Fitting a helical minibinder to a viral sporulation initiation factor

A surface that mixes charged side chains, nonpolar patches and exposed backbone poses an awkward chemical problem. Its polar groups are already well served by water, so a binder must replace the hydrogen bonds it displaces while also fitting the nonpolar parts. The target here, a viral sporulation initiation factor, offered such a surface across its helices and loops.

Target sequence: MEKRIREELFNLGILSNRKGYAYIVDIMSNLDSALAIDGEIKKVAEKYGKSKDSIGSAVRNAVKTANHSLEVWKNYDCLTIKGFLTTMYYRTREESANE

The starting binder had 69 residues and met the target mainly through its first helix.

Starting sequence: MKKIIEALQDAIFEAEDQASNYEYRLIQGKLDKAGEKRTRSKVKDLDGVIKELKKLLAKYKRLYKEANQ

Predicted starting complex, target first:
């Protein structure tokens, strides 16, 4: 699963040297449901000794600085932080089961 | 005081969440000229709120640390 998440991040042009990159990988690697996103954000915050707002700010900045000309962005309709993570969850779980 | 810090962190996260979505609407390029102006203004306002909330959060974190040393 983590490999597929890193592939999705690469195709989005999200830079691997951003703090938000590692946070996204950890959030997405441990999700069992899109409904668990808030809980997983809190767990990742605890893991890194950070606060929820610091996780949120880092993810926002990673998304903001990505290469939005890349075609994968067409699959992302909502970029609230939670909406972005939800879309990635379905793309990495449902499409990976297909291909 | 710990609950106040958590409430500020939650408020900052929600503001970041909304700002991210408005920024994406600008990137999509589906807004008319008036819509772009309004959306840029919303992002600017949200970033201002975030900045002030972060200042307040830093103040309460210092007070909490001092109260517990």
């Amino acid at each position: 699963m983590e490999k597929r998440i890193r592939e999705e991040l690469f195709n989005l042009g999200i830079l691997s040297n951003r703090k938000g990159y590692a946070y996204i990988v950890d959030i997405m690697s441990n999700l069992d449901s899109a409904l668990a996103i808030d809980g997983e954000i809190k767990k990742v915050a605890e893991k890194y000794g950070k606060s929820k707002d610091s996780i949120g700010s880092a993810v926002r900045n990673a998304v903001k600085t990505a290469n939005h000309s890349l075609e994968v962005w067409k699959n992302y309709d909502c970029l609230t932080i939670k909406g972005f993570l939800t879309t990635m969850y379905y793309r990495t779980r449902e499409e990976s089961a297909n291909e | 005081m710990k609950k106040i810090i958590e409430a500020l962190q939650d408020a900052i996260f929600e503001a970041e969440d909304q700002a991210s979505n408005y920024e994406y609407r600008l990137i999509q390029g589906k807004l008319d000229k008036a819509g772009e102006k309004r959306t840029r203004s919303k992002v600017k306002d949200l970033d201002g709120v975030i900045k002030e909330l972060k200042k307040l959060l830093a103040k309460y974190k210092r007070l909490y640390k001092e109260a517990n040393q």

Every structure and outcome here came from computational prediction, and none was measured in an assay. Each design was made by mutating the parent sequence, the best binder up to that point, and was compared with it.

The first design combined Glu16Pro and Leu57Phe. The binder's Glu16, in the first helix, had hydrogen-bonded to target Ser57 and formed a salt bridge with target Arg60, while its Leu57, in the second helix, only grazed target Asp53. The complex was predicted to bind far less tightly than the parent. No reliable pose emerged. Proline removes the charge and disrupts helical hydrogen bonding, a likely cause, although the two mutations were not separated.

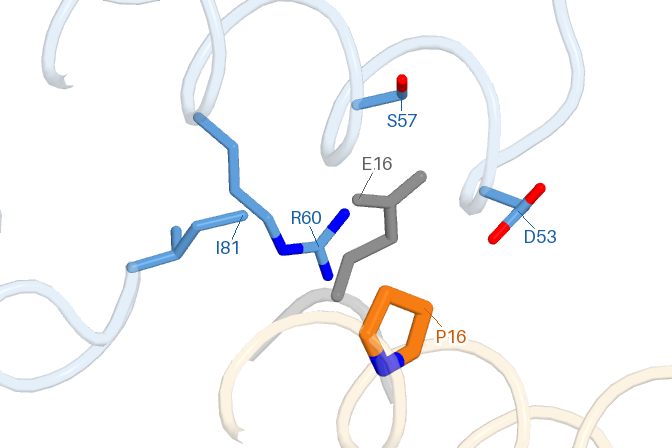
Glu16Pro beside target Ser57 and Arg60, with the old side chain in gray, the new one in orange and target residues in blue. In every panel, a dashed line is a polar contact in that particular model; the discussion ignores those that don't recur across predictions.

Next came Asn21Asp. In the first helix, Asn21 had hydrogen-bonded to the backbone of target Leu79 and rested against that loop residue and Thr80. The computed verdict was detrimental. The model could not place this variant with confidence, so there were no contacts to explain the loss.

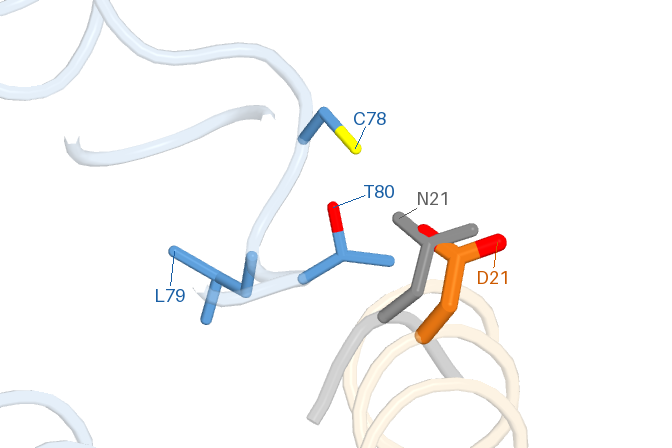
Asn21Asp beside target Cys78, Leu79 and Thr80.

Asn21Asp was then paired with Phe13Asp. The binder's Phe13 had nestled among target Ile41, Lys52, Gly56, Ile81 and Lys82. The pair was expected to lower affinity sharply. Again the pose was uncertain. The loss exceeded that of Asn21Asp alone, suggesting that a small, charged side chain was a poor substitute for a ring lying against nonpolar groups.

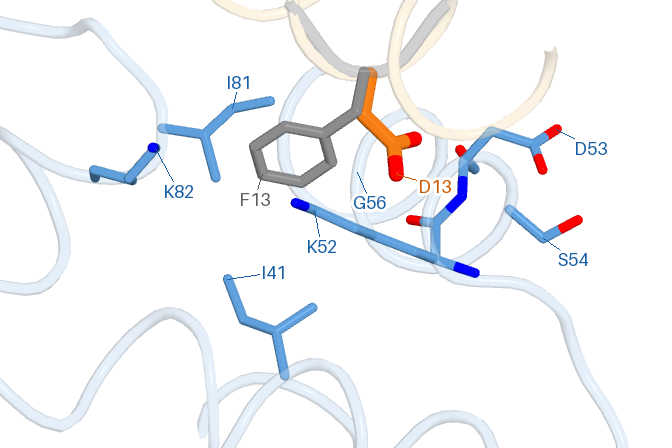
Phe13Asp, laid onto the earlier design's pose, among target Ile41, Lys52, Gly56, Ile81 and Lys82.

Another design joined Asn21Asp to Glu16Asp, shortening the acid that had engaged target Ser57 and Arg60. This complex was predicted to bind more tightly, and it became the parent sequence. Both aspartates kept their predecessors' contacts, so the contacts did not explain the gain. Perhaps the shorter acid held Arg60 in a better geometry. Glu16Asp evidently helped when Asp21 was present, but it was never tried alone, and both mutations were carried forward.

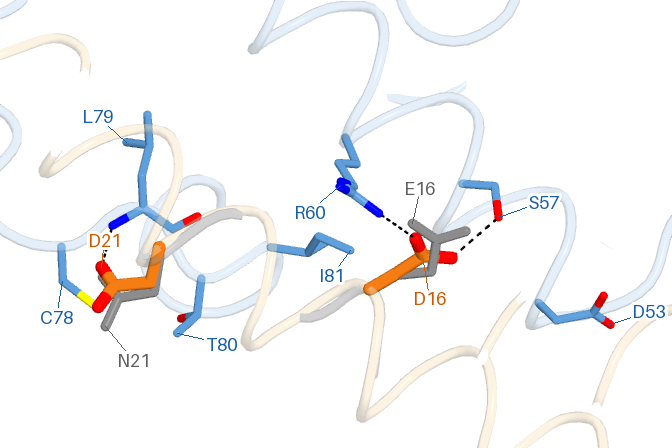
Glu16Asp and Asn21Asp with target Ser57, Arg60, Leu79 and Thr80.

Tyr24Met lay farther along the first helix. The tyrosine had leaned on target His68, Trp73 and Leu79 and hydrogen-bonded to the backbone of Trp73 and Tyr76. The prediction judged the mutation beneficial, and it was kept. Methionine gave up those hydrogen bonds and settled against target Val63, Lys64, His68 and Leu79. This patch seemed to value a nonpolar fit above the reach of a hydroxyl group.

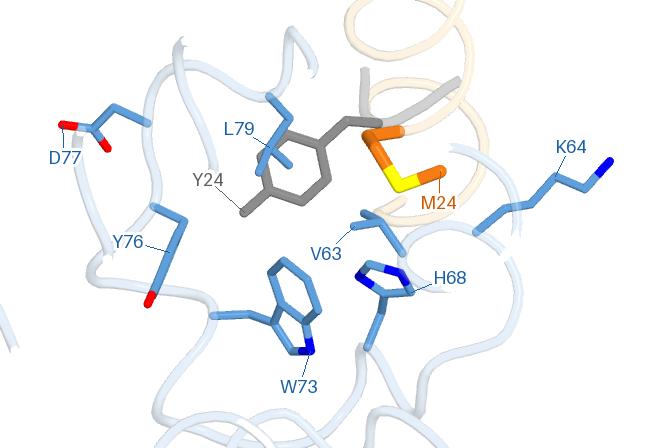
Tyr24Met among target Val63, Lys64, His68, Trp73 and Leu79.

Gly35Ala and Tyr64Asp altered the binder's second helix, where neither original residue had lasting contact with the target. Together they were expected to raise affinity, and both entered the parent sequence. The new residues also stayed clear of the target, so contacts offered no explanation. Alanine favors a helix more than glycine does and may have steadied the fold, but neither mutation could be credited individually.

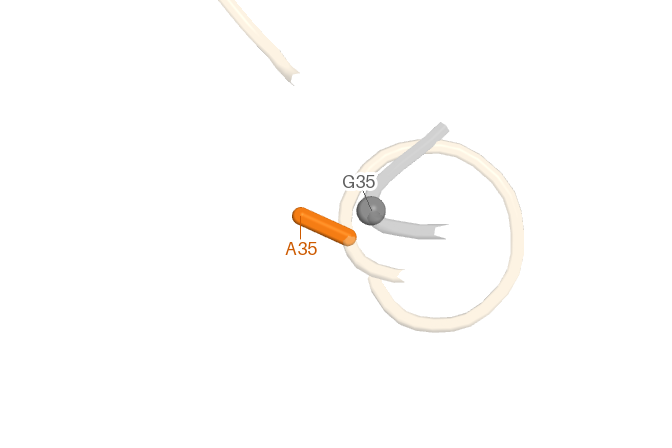
Gly35Ala, with no target residue close enough to be drawn.

The following design carried Gln28Glu and Lys54Glu. The binder's Gln28 had hydrogen-bonded to target His68, and its Lys54, in the second helix, had brushed target Ser57. The modelled complex bound much less tightly than the parent. It had no dependable pose. Extra negative charge might have disturbed the His68 contact or repelled the nearby target Asp53, but the responsible mutation remained unknown.

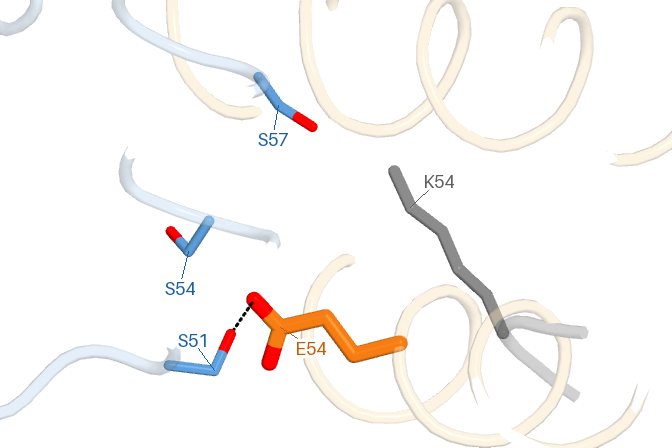
Lys54Glu near target Ser51, Ser54 and Ser57.

Ile27Tyr replaced a first-helix residue that had lain against target Lys64 and His68. The computed verdict was strongly detrimental. Tyrosine still touched His68 and hydrogen-bonded to the Lys64 backbone. Elsewhere, binder Asp16 gained packing on Ser57, but Asp17, Ser20 and Glu23 lost theirs on target Ile81, Arg60 and Lys64, respectively. The larger ring probably shifted the helix, at a cost that a new hydrogen bond could not repay.

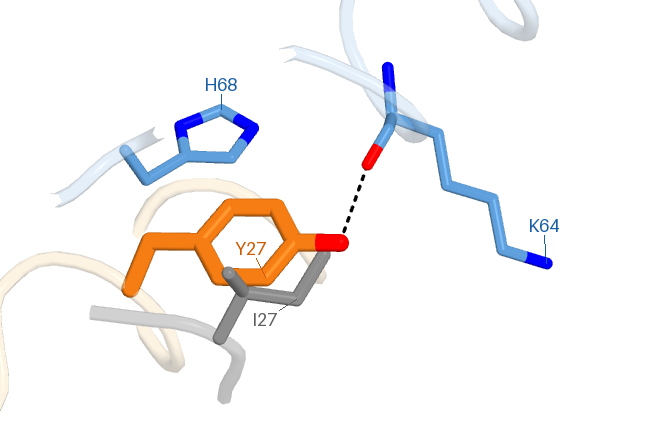
Ile27Tyr beside target Lys64 and His68.

Phe13Trp enlarged the ring that, in the current parent, sat against target Ile41, Lys52, Gly56 and Lys82. The mutation was expected to lower affinity. Tryptophan retained the other neighbors but lost Gly56, and although binder Asp16 gained packing on Ser57, the salt bridge from binder Glu14 to Lys82 disappeared. The hollow over the glycine apparently matched phenylalanine better than a broader ring.

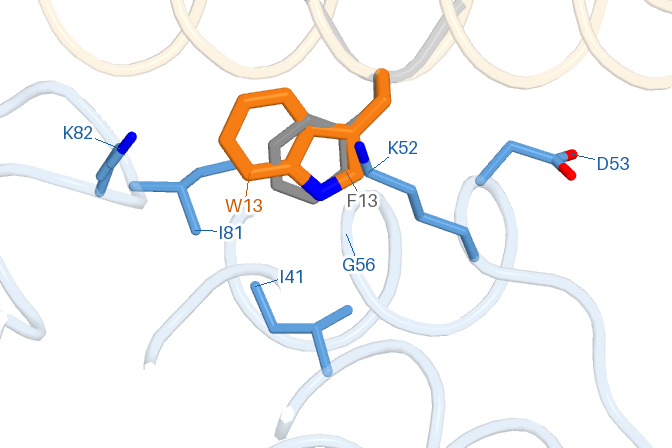
Phe13Trp among target Ile41, Lys52, Gly56 and Lys82.

Met24Val returned to position 24, where methionine now contacted target Val63, Lys64 and Leu79. This complex was predicted to bind more tightly, and valine passed into the parent sequence. It sat against His68 and Leu79, while binder Gln9 and Ser20 lost their packing on target Ser51 and Arg60. The gain was therefore not a matter of more contact. A compact, less flexible nonpolar group may simply have fitted more economically.

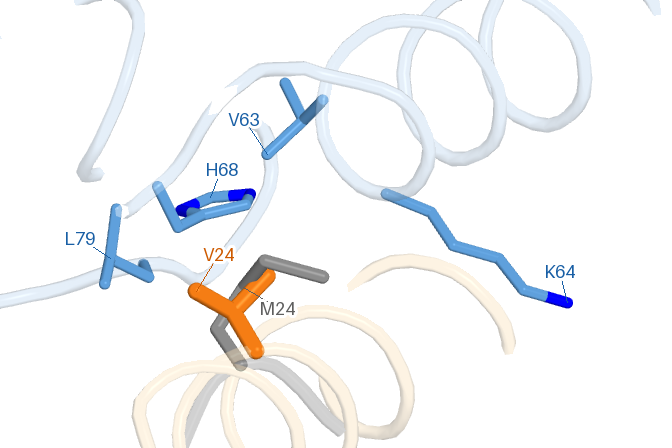
Met24Val among target Val63, Lys64, His68 and Leu79.

Ser20Gly removed a small side chain from the middle of the binding helix. The serine had hydrogen-bonded to the backbone of target Leu79 and touched Thr80. The prediction found this highly detrimental. Glycine merely skimmed Arg60. Binder Asp17 gained a salt bridge to Arg60 and binder Arg25 reached the Asp77 backbone, but Gln9 and Ile12 left target Asp53, and Phe13 left Ile41. Losing a hydrogen bond while loosening the helix probably unsettled the whole interface.

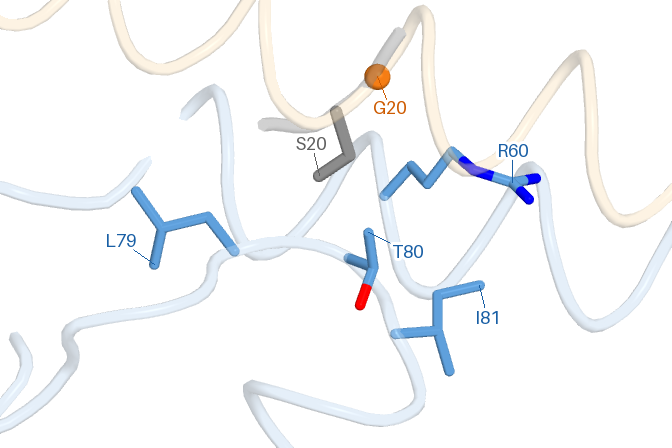
Ser20Gly near target Arg60, Leu79 and Thr80.

Glu23Lys reversed the charge of a binder residue that had formed salt bridges with target Arg60 and Lys64. It was expected to reduce affinity greatly. The lysine hardly touched Lys64, and Arg60 now met binder Asp17 and the Phe13 backbone. The binder's contacts with Asp53 and Ile41 were lost here too. Placing a positive charge against a positive patch most likely pushed the helix out of position.

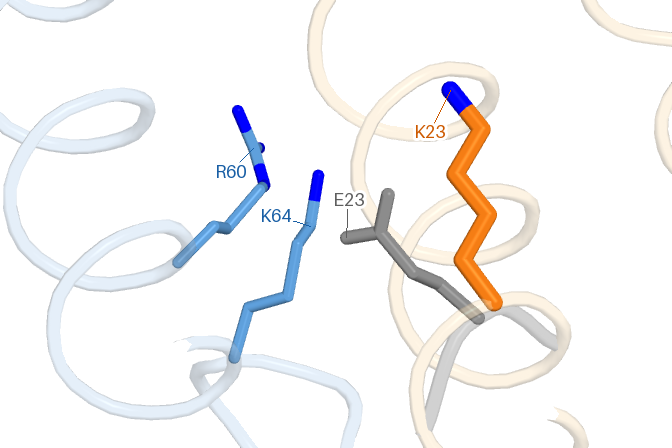
Glu23Lys facing target Arg60 and Lys64.

Asp10Tyr and Val24Ser were introduced together in the first helix. Asp10 had formed a salt bridge with target Lys52, and Val24 had rested on His68 and Leu79. The complex was predicted to bind far less tightly. Tyrosine found no stable partner and serine kept only Leu79, though binder Ser20 regained Arg60. A small polar residue plausibly covered the nonpolar patch poorly, but the changes at position 10 could also have contributed.

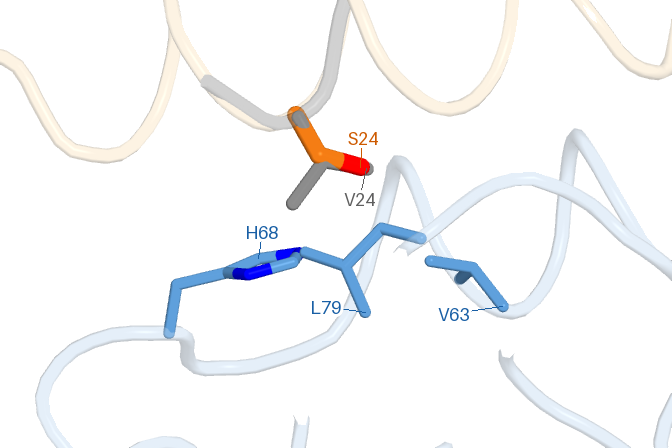
Val24Ser near target Val63, His68 and Leu79.

Ile27Ala trimmed the side chain that had lain across target Lys64 and His68. The modelled verdict was detrimental. Alanine reached only His68, and the neighboring binder Gln28 lost its hydrogen bond to that histidine. Taken with the tyrosine result, this suggested that position 27 needed a nonpolar group of intermediate size.

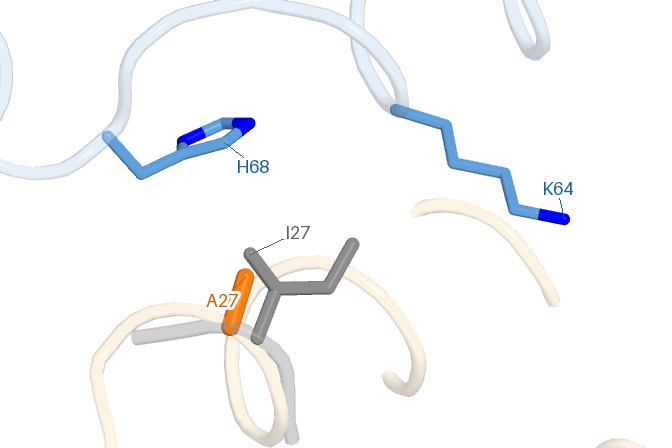
Ile27Ala beside target Lys64 and His68.

Ile50Trp changed a second-helix residue that had made only glancing contact with target Arg60. It was expected to leave affinity essentially intact, and the parent was retained. Tryptophan just brushed target Ser57, and binder Lys54 gained a salt bridge to Asp53. The position seemed too peripheral for added bulk to matter.

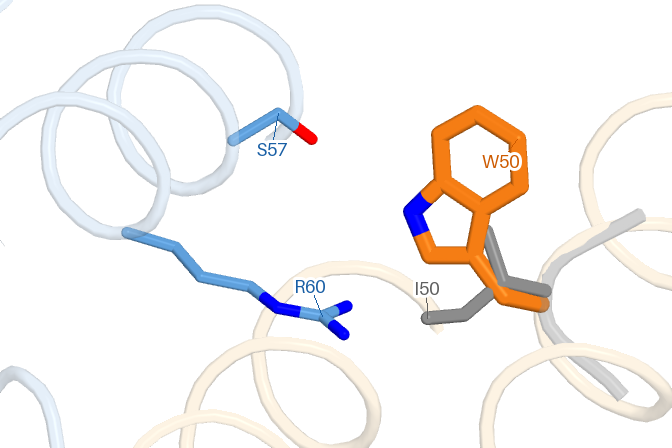
Ile50Trp near target Ser57 and Arg60.

Asp17Ile altered the center of the first helix, where aspartate had touched target Thr80 and Ile81 and hydrogen-bonded to the backbone of Ile81 and Lys82. The predicted complex bound much less tightly than the parent. No trustworthy pose was obtained. A carboxylate can accept hydrogen bonds from exposed backbone amides, whereas isoleucine would presumably have covered them without satisfying them.

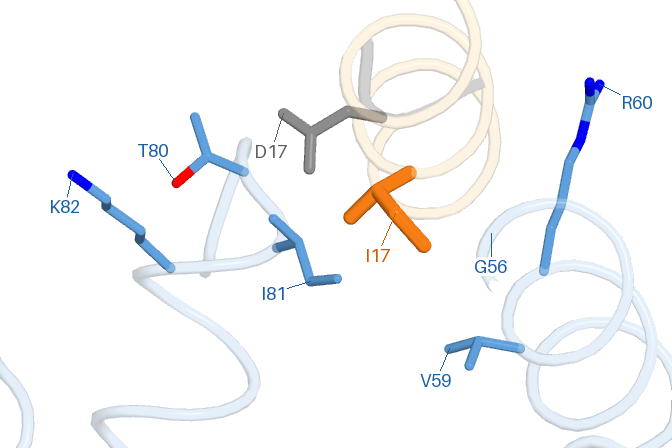
Asp17Ile near target Arg60, Thr80, Ile81 and Lys82.

Asp10Ser replaced the binder's salt-bridge partner for target Lys52. The computed verdict was inconsequential, and the parent stood. Serine scarcely reached Lys52, while binder Gln9 picked up Ser51 and Arg25 hydrogen-bonded to the Asp77 backbone. The salt bridge thus appeared dispensable, pointing to the tyrosine's bulk or to Val24Ser as the trouble in the earlier pair.

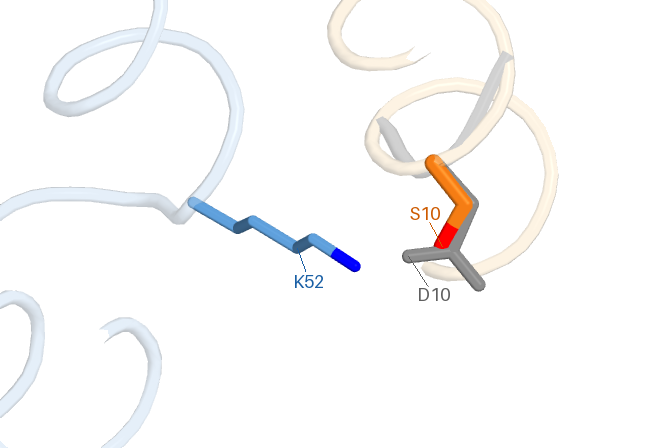
Asp10Ser beside target Lys52.

The best design overall carried Glu16Asp, Asn21Asp, Tyr24Val (by way of methionine), Gly35Ala and Tyr64Asp. It was predicted to bind far better than the starting binder, with a confidently modelled interface.

Final sequence: MKKIIEALQDAIFEADDQASDYEVRLIQGKLDKAAEKRTRSKVKDLDGVIKELKKLLAKYKRLDKEANQ

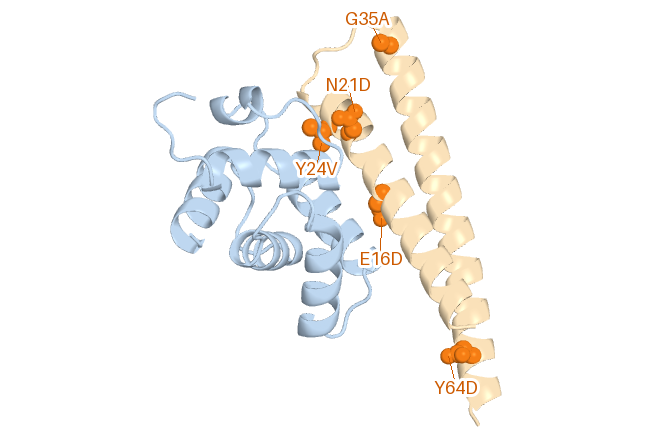
The final complex, with the target in pale blue, the binder in pale orange and side chains that differ from the start as orange spheres.

For this target, the predictions favored a helix with closely sized nonpolar groups on either side of a polar center. Binder position 13 preferred phenylalanine, against target Ile41 and Gly56. Position 24 did best with a compact valine on His68 and Leu79, and position 27 with isoleucine across Lys64 and His68.

In the center, the models favored acids at binder positions 16 and 23, facing target Arg60 and Lys64, and hydrogen-bonding side chains, Asp17 and Ser20, along the target backbone from Leu79 to Lys82. Asp21 joined that network, but was favorable only in combination with Asp16. Positions 10 and 50 tolerated serine and tryptophan without predicted gain.

The predictions argued against larger rings at 13 or 27, alanine at 27, a positive charge at 23, a nonpolar residue at 17 and glycine at 20. Evidence from paired mutations also cautioned, less directly, against aspartate at 13, proline at 16, serine at 24 and glutamates introduced together at 28 and 54.